The target is a SAM-dependent methyltransferase, or possibly one domain of it.

Target sequence: MTHYFDEKQKSLLRPKIVSYSRDGVEFSFKTGSGVFAKDKVDRGTDVLLTHMRLPDSGRVLDLGCGYGVVGIVVAKRGGYSVVCSDVNERAVKLCRLNGKRNGVELEVVKSDLFSGVEGVFDCVLLNPPYVAGRKLVFQMLVESFEHLHTGGTLQVVARHQKGGKAIRDRMEEIFGTVEDVGRGSGFHLYVSKKKD

Starting nanobody, numbered sequentially rather than by an antibody scheme: QVQLVESGGGLVQPGRSLRLSCAASGYINSKALMAWYRQAPGKQRELVASIFSDGLANYADSVKGRFTISRDNGKNTVYLQMNSLKPEDTAVYYCNVDAGRYWGQGTQVTVSS

Here is the predicted structure of the unmutated complex.
Amino acid sequence: MTHYFDEKQKSLLRPKIVSYSRDGVEFSFKTGSGVFAKDKVDRGTDVLLTHMRLPDSGRVLDLGCGYGVVGIVVAKRGGYSVVCSDVNERAVKLCRLNGKRNGVELEVVKSDLFSGVEGVFDCVLLNPPYVAGRKLVFQMLVESFEHLHTGGTLQVVARHQKGGKAIRDRMEEIFGTVEDVGRGSGFHLYVSKKKD
Amino acid sequence: QVQLVESGGGLVQPGRSLRLSCAASGYINSKALMAWYRQAPGKQRELVASIFSDGLANYADSVKGRFTISRDNGKNTVYLQMNSLKPEDTAVYYCNVDAGRYWGQGTQVTVSS
């Protein structure tokens, strides 16, 4: 009760807007307040966007999209059908608003893991929430495998020395392979491909 | 060459139990995730349960609390204990190892009064 009331009050008082430059495009994001009040794009997200290995085209999921940075940047490149999902209703609303702000078309769904997500993807992009706990993050990895086409990839950014090695190891257990494709600021991007 | 051999399927009445086994012959990566899938007539194959090499398990919502997956890494064997079986559990059950690389031929489970 008190927690819910505090969140509502904060979101009404001080929304923030963050600029982000990528691919020669200036993006603008409303981050909201409370859980969504941010001064800048998350460093993990920046590492993910720098090193991600998108297919030439296809269906891409931004799993746990937050206010939408990853999905919106992908959608702006064109040639992708982008789905953004999050369990948090406030995040879903912000992601939809930010899609419009940046002139992109997105499918944004409220979903606990994959419960509201239909079909399979060519690429799943994940910057796991640090507060989710390891069991839930590992469940995201397993369910991502189930929602990928053959040849599709799961790409996860994580702090290598703060649980990222465990994520990499679980991805290898699930997919049979994992690649460390780039890093920055202690974050690494791990990529696994779903083989035949 | 790896071959997976499932066993333990059959016809049972609702509310009863079955235990499935799947043994791998040949070399498999001992770190690989092991899993049980099922496919009902006219439906797509679905993940039922999976288990990491250290015993951490994941379950489909439809079977949580009723099914238990386990593994014996020394025997390269994965098990599925299926309790409180329902007619909707009727399917061919497949074991899978090494990211979908190796599949068994399947074992039929039929739950019917």
């Amino acid at each position: 009760m008190t927690h819910y009331f505090d969140e509502k009050q904060k979101s009404l008082l001080r929304p923030k807007i963050v600029s982000y430059s990528r691919d020669g495009v200036e993006f603008s994001f409303k981050t909201g307040s409370g859980v969504f009040a941010k001064d800048k794009v998350d460093r993990g997200t920046d590492v993910l966007l720098t090193h991600m290995r998108l297919p030439d085209s296809g269906r891409v999921l931004d799993l746990g999209c937050g206010y939408g940075v990853v999905g919106i940047v992908v959608a702006k490149r064109g040639g992708y059908s982008v789905v953004c999902s999050d369990v948090n209703e406030r995040a879903v609303k912000l992601c939809r608003l930010n899609g419009k702000r940046n002139g992109v078309e997105l499918e944004v769904v409220k979903s606990d893991l994959f419960s509201g997500v239909e079909g399979v993807f060519d690429c799943v992009l994940l910057n796991p929430p640090y507060v989710a706990g390891r069991k839930l993050v590992f469940q995201m990895l397993v369910e991502s495998f189930e929602h990928l086409h053959t040849g599709g990839t799961l790409q996860v950014v994580a702090r290598h020395q703060k649980g990222g090695k465990a994520i990499r190891d679980r991805m290898e257990e699930i997919f049979g392979t994992v690649e460390d494709v780039g890093r920055g600021s202690g974050f690494h991007l791990y990529v696994s491909k779903k083989k035949d | 060459q790896v071959q997976l051999v499932e066993s333990g399927g059959g016809l049972v009445q609702p509310g009863r139990s079955l235990r499935l086994s799947c043994a791998a012959s040949g070399y498999i990566n001992s770190k690989a995730l092991m899993a049980w899938y099922r496919q009902a007539p006219g439906k797509q194959r679905e993940l039922v349960a999976s288990i990491f090499s250290d015993g951490l398990a994941n379950y489909a919502d439809s079977v949580k609390g009723r099914f238990t997956i386990s593994r014996d890494n020394g025997k390269n064997t994965v098990y599925l204990q299926m309790n409180s079986l329902k007619p909707e559990d009727t399917a061919v059950y497949y074991c899978n190892v090494d990211a979908g690389r190796y599949w068994g031929q399947g074992t039929q489970v039929t739950v019917s009064s």

Nothing here is measured in a lab: every structure and every effect on binding is a computed prediction.

The first trial changes the nanobody with L33F in CDR1 and L56R in CDR2. As a result, predicted affinity falls sharply against the starting design, which remains the template. L33 packs against the target's I174 and hydrogen bonds to its E173, backbone to backbone, while L56 only grazes its F138 and R170. The variant cannot be placed reliably, so a crowding ring and a repelling charge are both only possible causes.

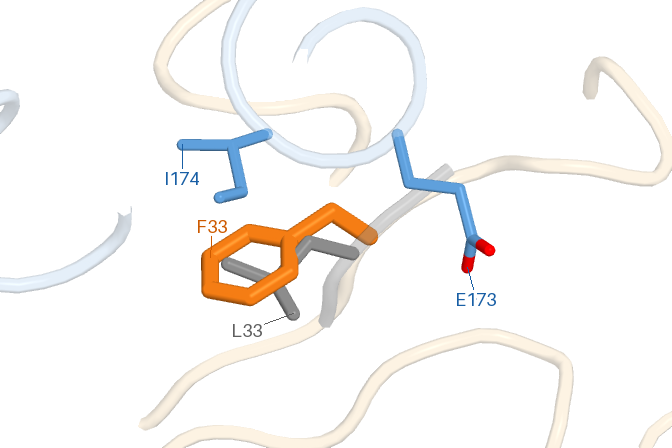
L33F overlaid on the template's pose, with the old side chain gray, the new one orange and target residues E173 and I174 blue. Throughout, dashed lines are the polar contacts of just the one model drawn; some don't hold up in repeat predictions, and the text doesn't count them.

The thing to know about L33N with G100I is that the pair greatly weakens the predicted interaction. Asparagine puts a polar amide where leucine meets the target's hydrophobic I174, and isoleucine adds bulk at a CDR3 position with no consistent contact. No dependable pose emerges, and either change could be responsible.

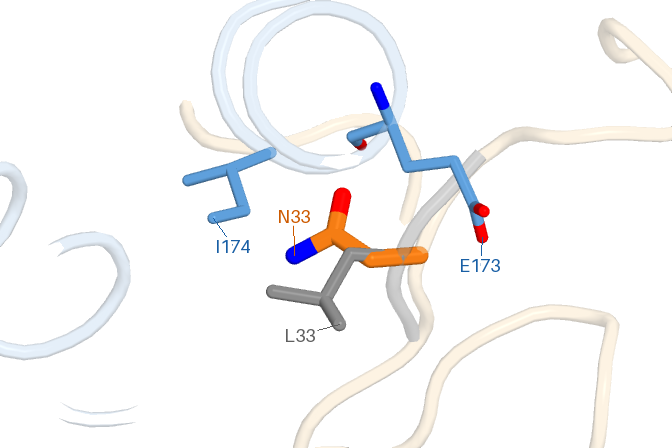
L33N overlaid on the template's pose, beside target residues E173 and I174.

If K31N and D54W are tested together, they should come out behind the template. K31 in CDR1 only brushes the target's E173, but D54 in CDR2 forms a salt bridge with its R170, which tryptophan cannot make. That loss is a plausible cause, though the changes come together and the new pose is uncertain.

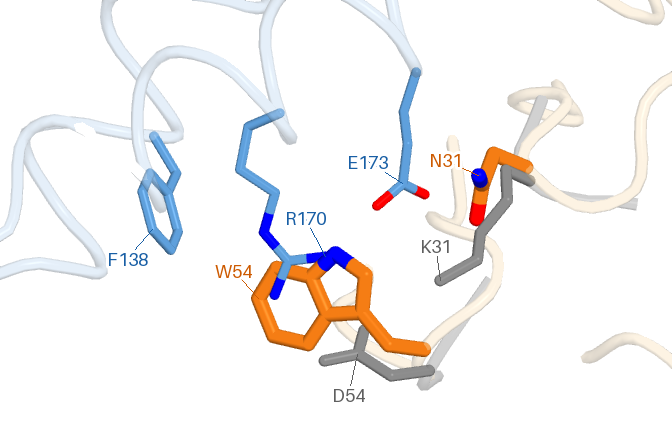
K31N and D54W overlaid on the template's pose, near target residues F138, R170 and E173.

As a result of F52I and S53M, both in CDR2, computed affinity drops steeply. The F52 ring lies against the target's F138, V142, R170, E173 and I174, and S53 hydrogen bonds to E173 through backbone and side chain. Isoleucine offers less surface and methionine lacks the hydroxyl, but without a settled pose their effects cannot be traced.

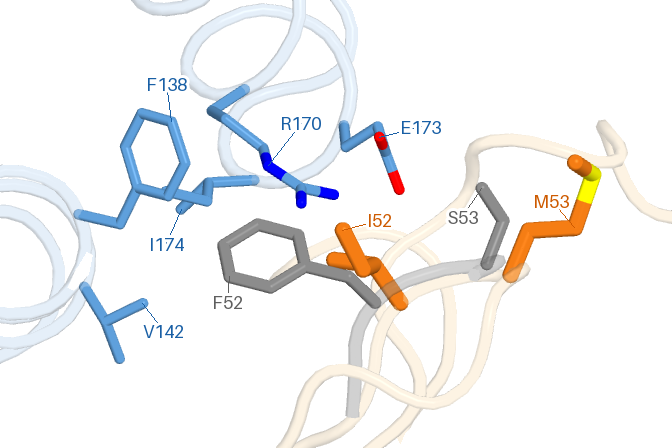
F52I and S53M overlaid on the template's pose, among target residues F138, V142, R170, E173 and I174.

The thing to know about D98G, in CDR3, is that it strengthens the modelled interaction. D98 barely reaches the target's G176, and glycine makes no lasting contact, so contacts do not explain the gain. Shedding a negative charge or freeing the loop may help. D98G joins the template.

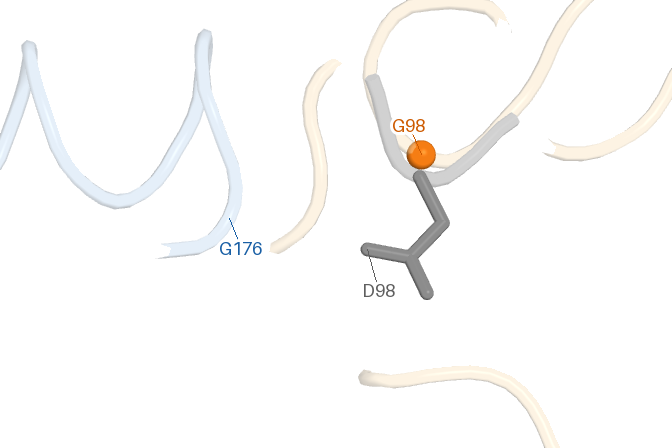
D98G beside target residue G176.

If S53R is tested, it should come out far behind this new template. The backbone hydrogen bond to the target's E173 survives, but the side-chain bond goes, and the nanobody's F52 loses contact with the target's F138. Arginine might seem a natural partner for glutamate, yet no salt bridge appears, perhaps because it is too long for this spot.

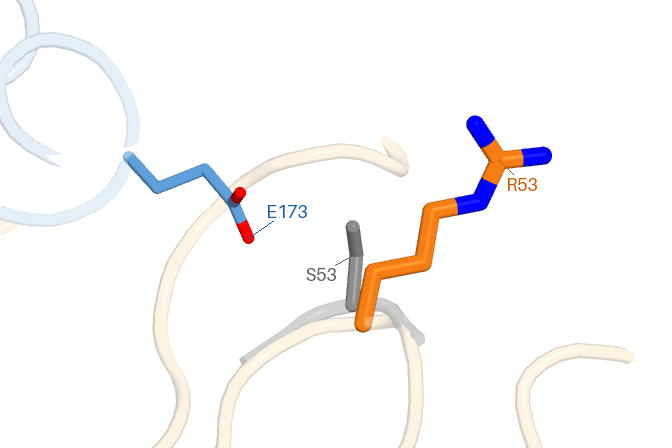
S53R beside target residue E173.

As a result of A99S, in CDR3, expected affinity decreases. Alanine packs on the target's F145 and F175. Serine keeps F145, trades F175 for I174 and hydrogen bonds to the I174 backbone. The new bond probably fails to repay the cost of taking a hydroxyl out of water and setting it among hydrophobic residues.

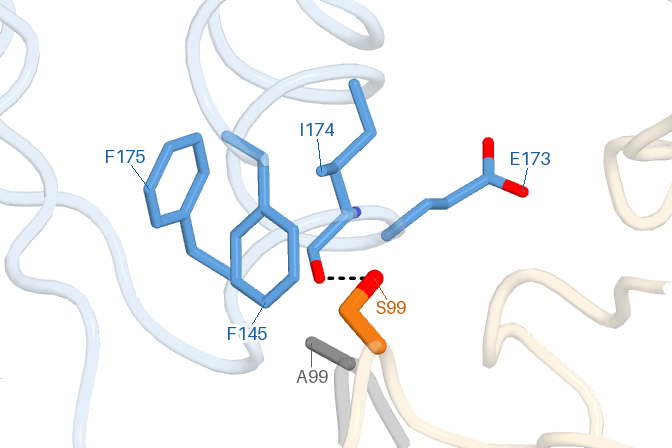
A99S with target residues F145, E173, I174 and F175.

The thing to know about combining L56F with A99S is that it weakens the predicted interaction. F56 keeps leucine's packing on the target's F138 and also reaches K135, but the nanobody's F52 loses F138. S99 again bonds to the target's I174 backbone and lacks the F175 contact. Since A99S is unfavorable alone, we can say only that L56F does not rescue it.

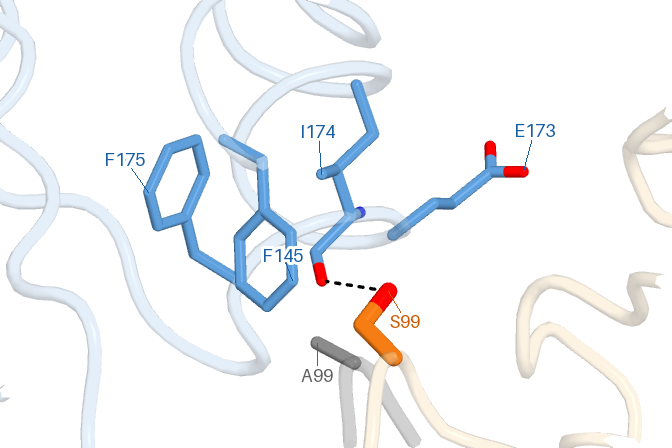
A99S from the variant also carrying L56F, with target residues F145, E173, I174 and F175.

If S53Y is tested, it should trail the template. Tyrosine has a hydroxyl, as serine does, but holds it at the far end of a ring. Only the backbone hydrogen bond to the target's E173 remains, suggesting that the hydroxyl's position matters.

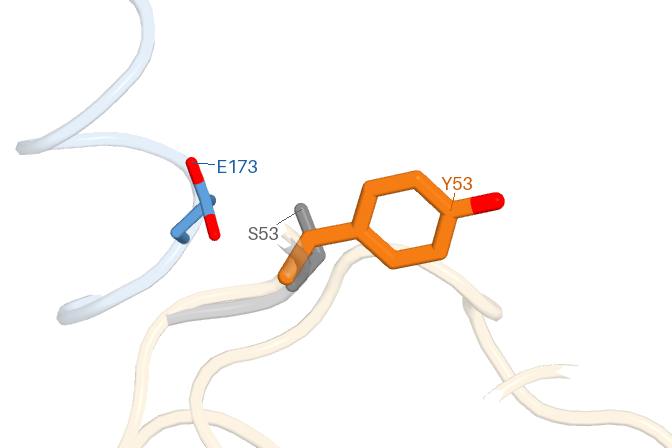
S53Y beside target residue E173.

As a result of F52Q and D54N, modelled affinity decreases greatly. Glutamine replaces the broadly packed ring with a flexible polar chain, while asparagine keeps aspartate's shape but removes the charge that pairs with the target's R170. Either could be costly, and the model finds no convincing pose.

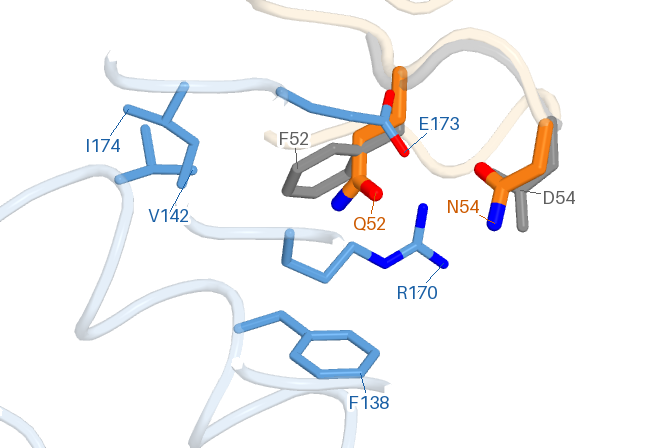
F52Q and D54N overlaid on the template's pose, among target residues F138, V142, R170, E173 and I174.

The thing to know about L33G with D54N is that the pair severely weakens the computed interaction. Glycine has no side chain to rest on the target's I174 and may loosen the backbone that bonds to E173. The charge facing R170 is again removed. The binding position is unresolved, and neither change can be singled out.

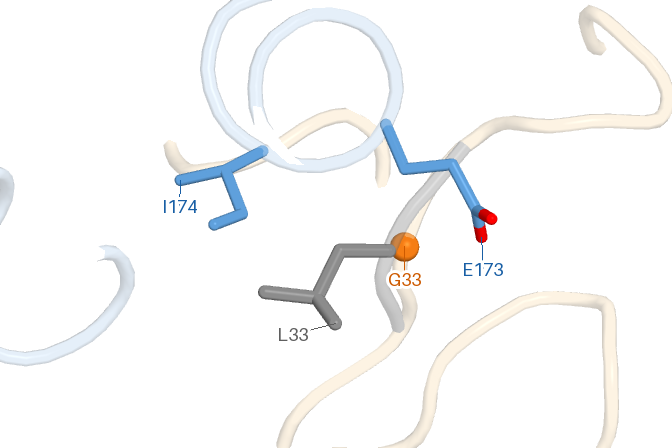
L33G overlaid on the template's pose, beside target residues E173 and I174.

If K31N and N58L are tested together, they should come out ahead of the template. N31 skims the target's E173 just as lysine does. In CDR2, N58 has only a glancing contact with the target's Q139 and V142, whereas leucine packs on both and on K135, although the nanobody's F52 gives up V142. Hydrophobic packing by L58 is the likelier source of the gain, but it is not tried alone. Both changes join D98G in the template.

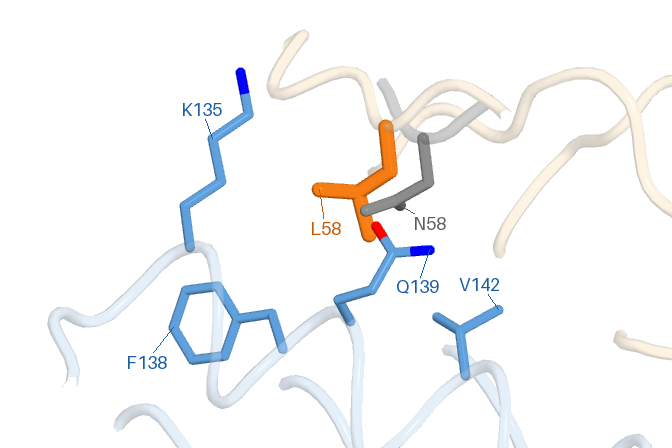
N58L with target residues K135, F138, Q139 and V142.

As a result of L56W, predicted affinity falls far below that of the updated template. Tryptophan retains leucine's contact with the target's F138 and adds K135, but the nanobody's L58 loses K135. As in the L56F variant, a larger ring gains a contact while a neighbor loses one, which suggests crowding.

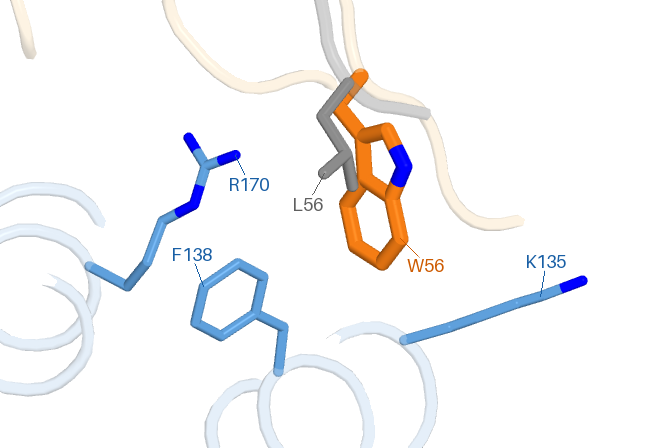
L56W with target residues K135, F138 and R170.

The thing to know about L33Y with F52W is that it weakens the expected interaction by a wide margin. L33 and F52 both pack on the target's I174, so enlarging them together may overfill that space. The variant has no trustworthy pose to confirm this.

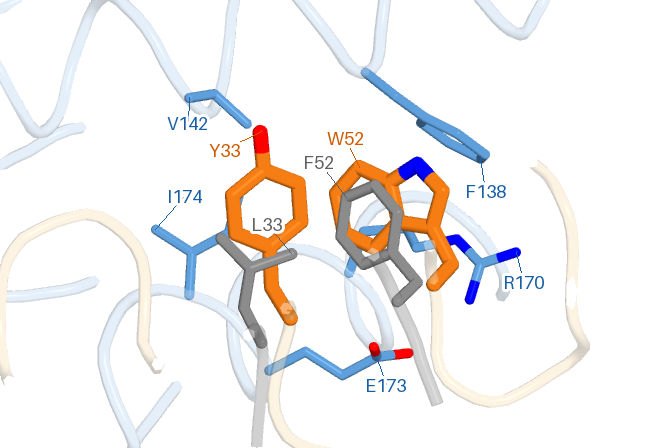
F52W and L33Y with target residues F138, V142, R170, E173 and I174.

If S53N is tested, it should fall behind the template. Asparagine is fairly small and can donate hydrogen bonds, yet it keeps only the backbone bond to the target's E173. As with arginine and tyrosine, losing serine's side-chain bond is the likely cost.

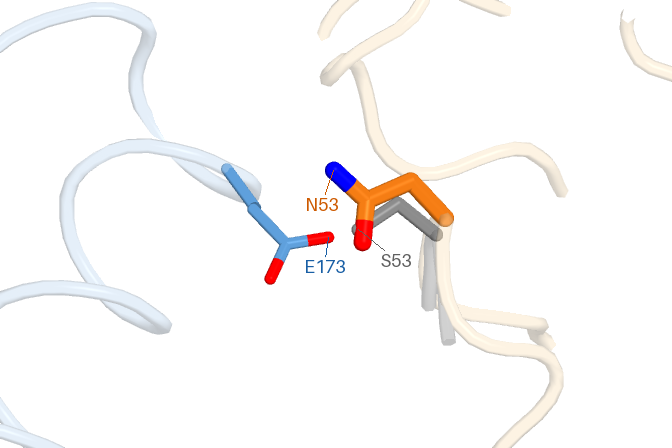
S53N beside target residue E173.

The best design overall carries K31N, N58L and D98G. It is predicted to bind far better than the start, with moderate confidence in the modelled interface.

Final sequence: QVQLVESGGGLVQPGRSLRLSCAASGYINSNALMAWYRQAPGKQRELVASIFSDGLALYADSVKGRFTISRDNGKNTVYLQMNSLKPEDTAVYYCNVGAGRYWGQGTQVTVSS

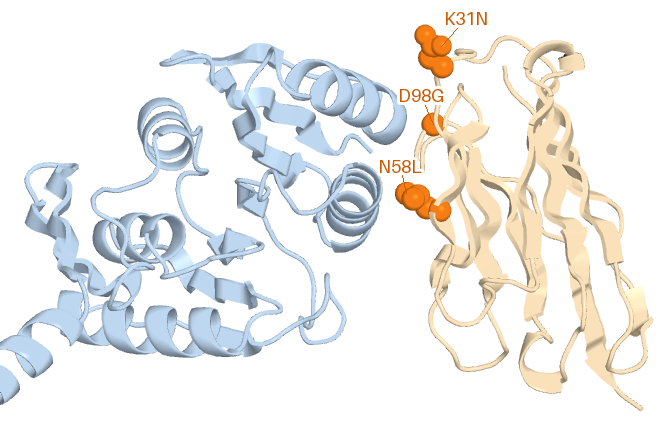
The final complex, with the target pale blue, the nanobody pale orange and side chains that differ from the start as orange spheres.

The predictions favor a binder that covers this target's hydrophobic helical surface and pairs with the charged residues beside it. On the nanobody, F52 supplies a ring against the target's F138, R170, E173 and I174, while L33 packs on I174 and bonds to the E173 backbone. D54 supplies a negative charge for the target's R170. Every variant altering these positions fares worse, though always with a second change present. Framework Y37, never varied, hydrogen bonds to the target's E146.

Single changes give firmer guidance: the predictions favor serine at nanobody position 53 for the target's E173, small nonpolar alanine at 99 beside the target's F145, and glycine over aspartate at 98. Leucine suits position 56 against the target's F138, and probably 58 against its K135, Q139 and V142. The predictions argue against larger side chains at 53, tryptophan at 56, a hydroxyl at 99, and any new contact that comes at a neighbor's expense.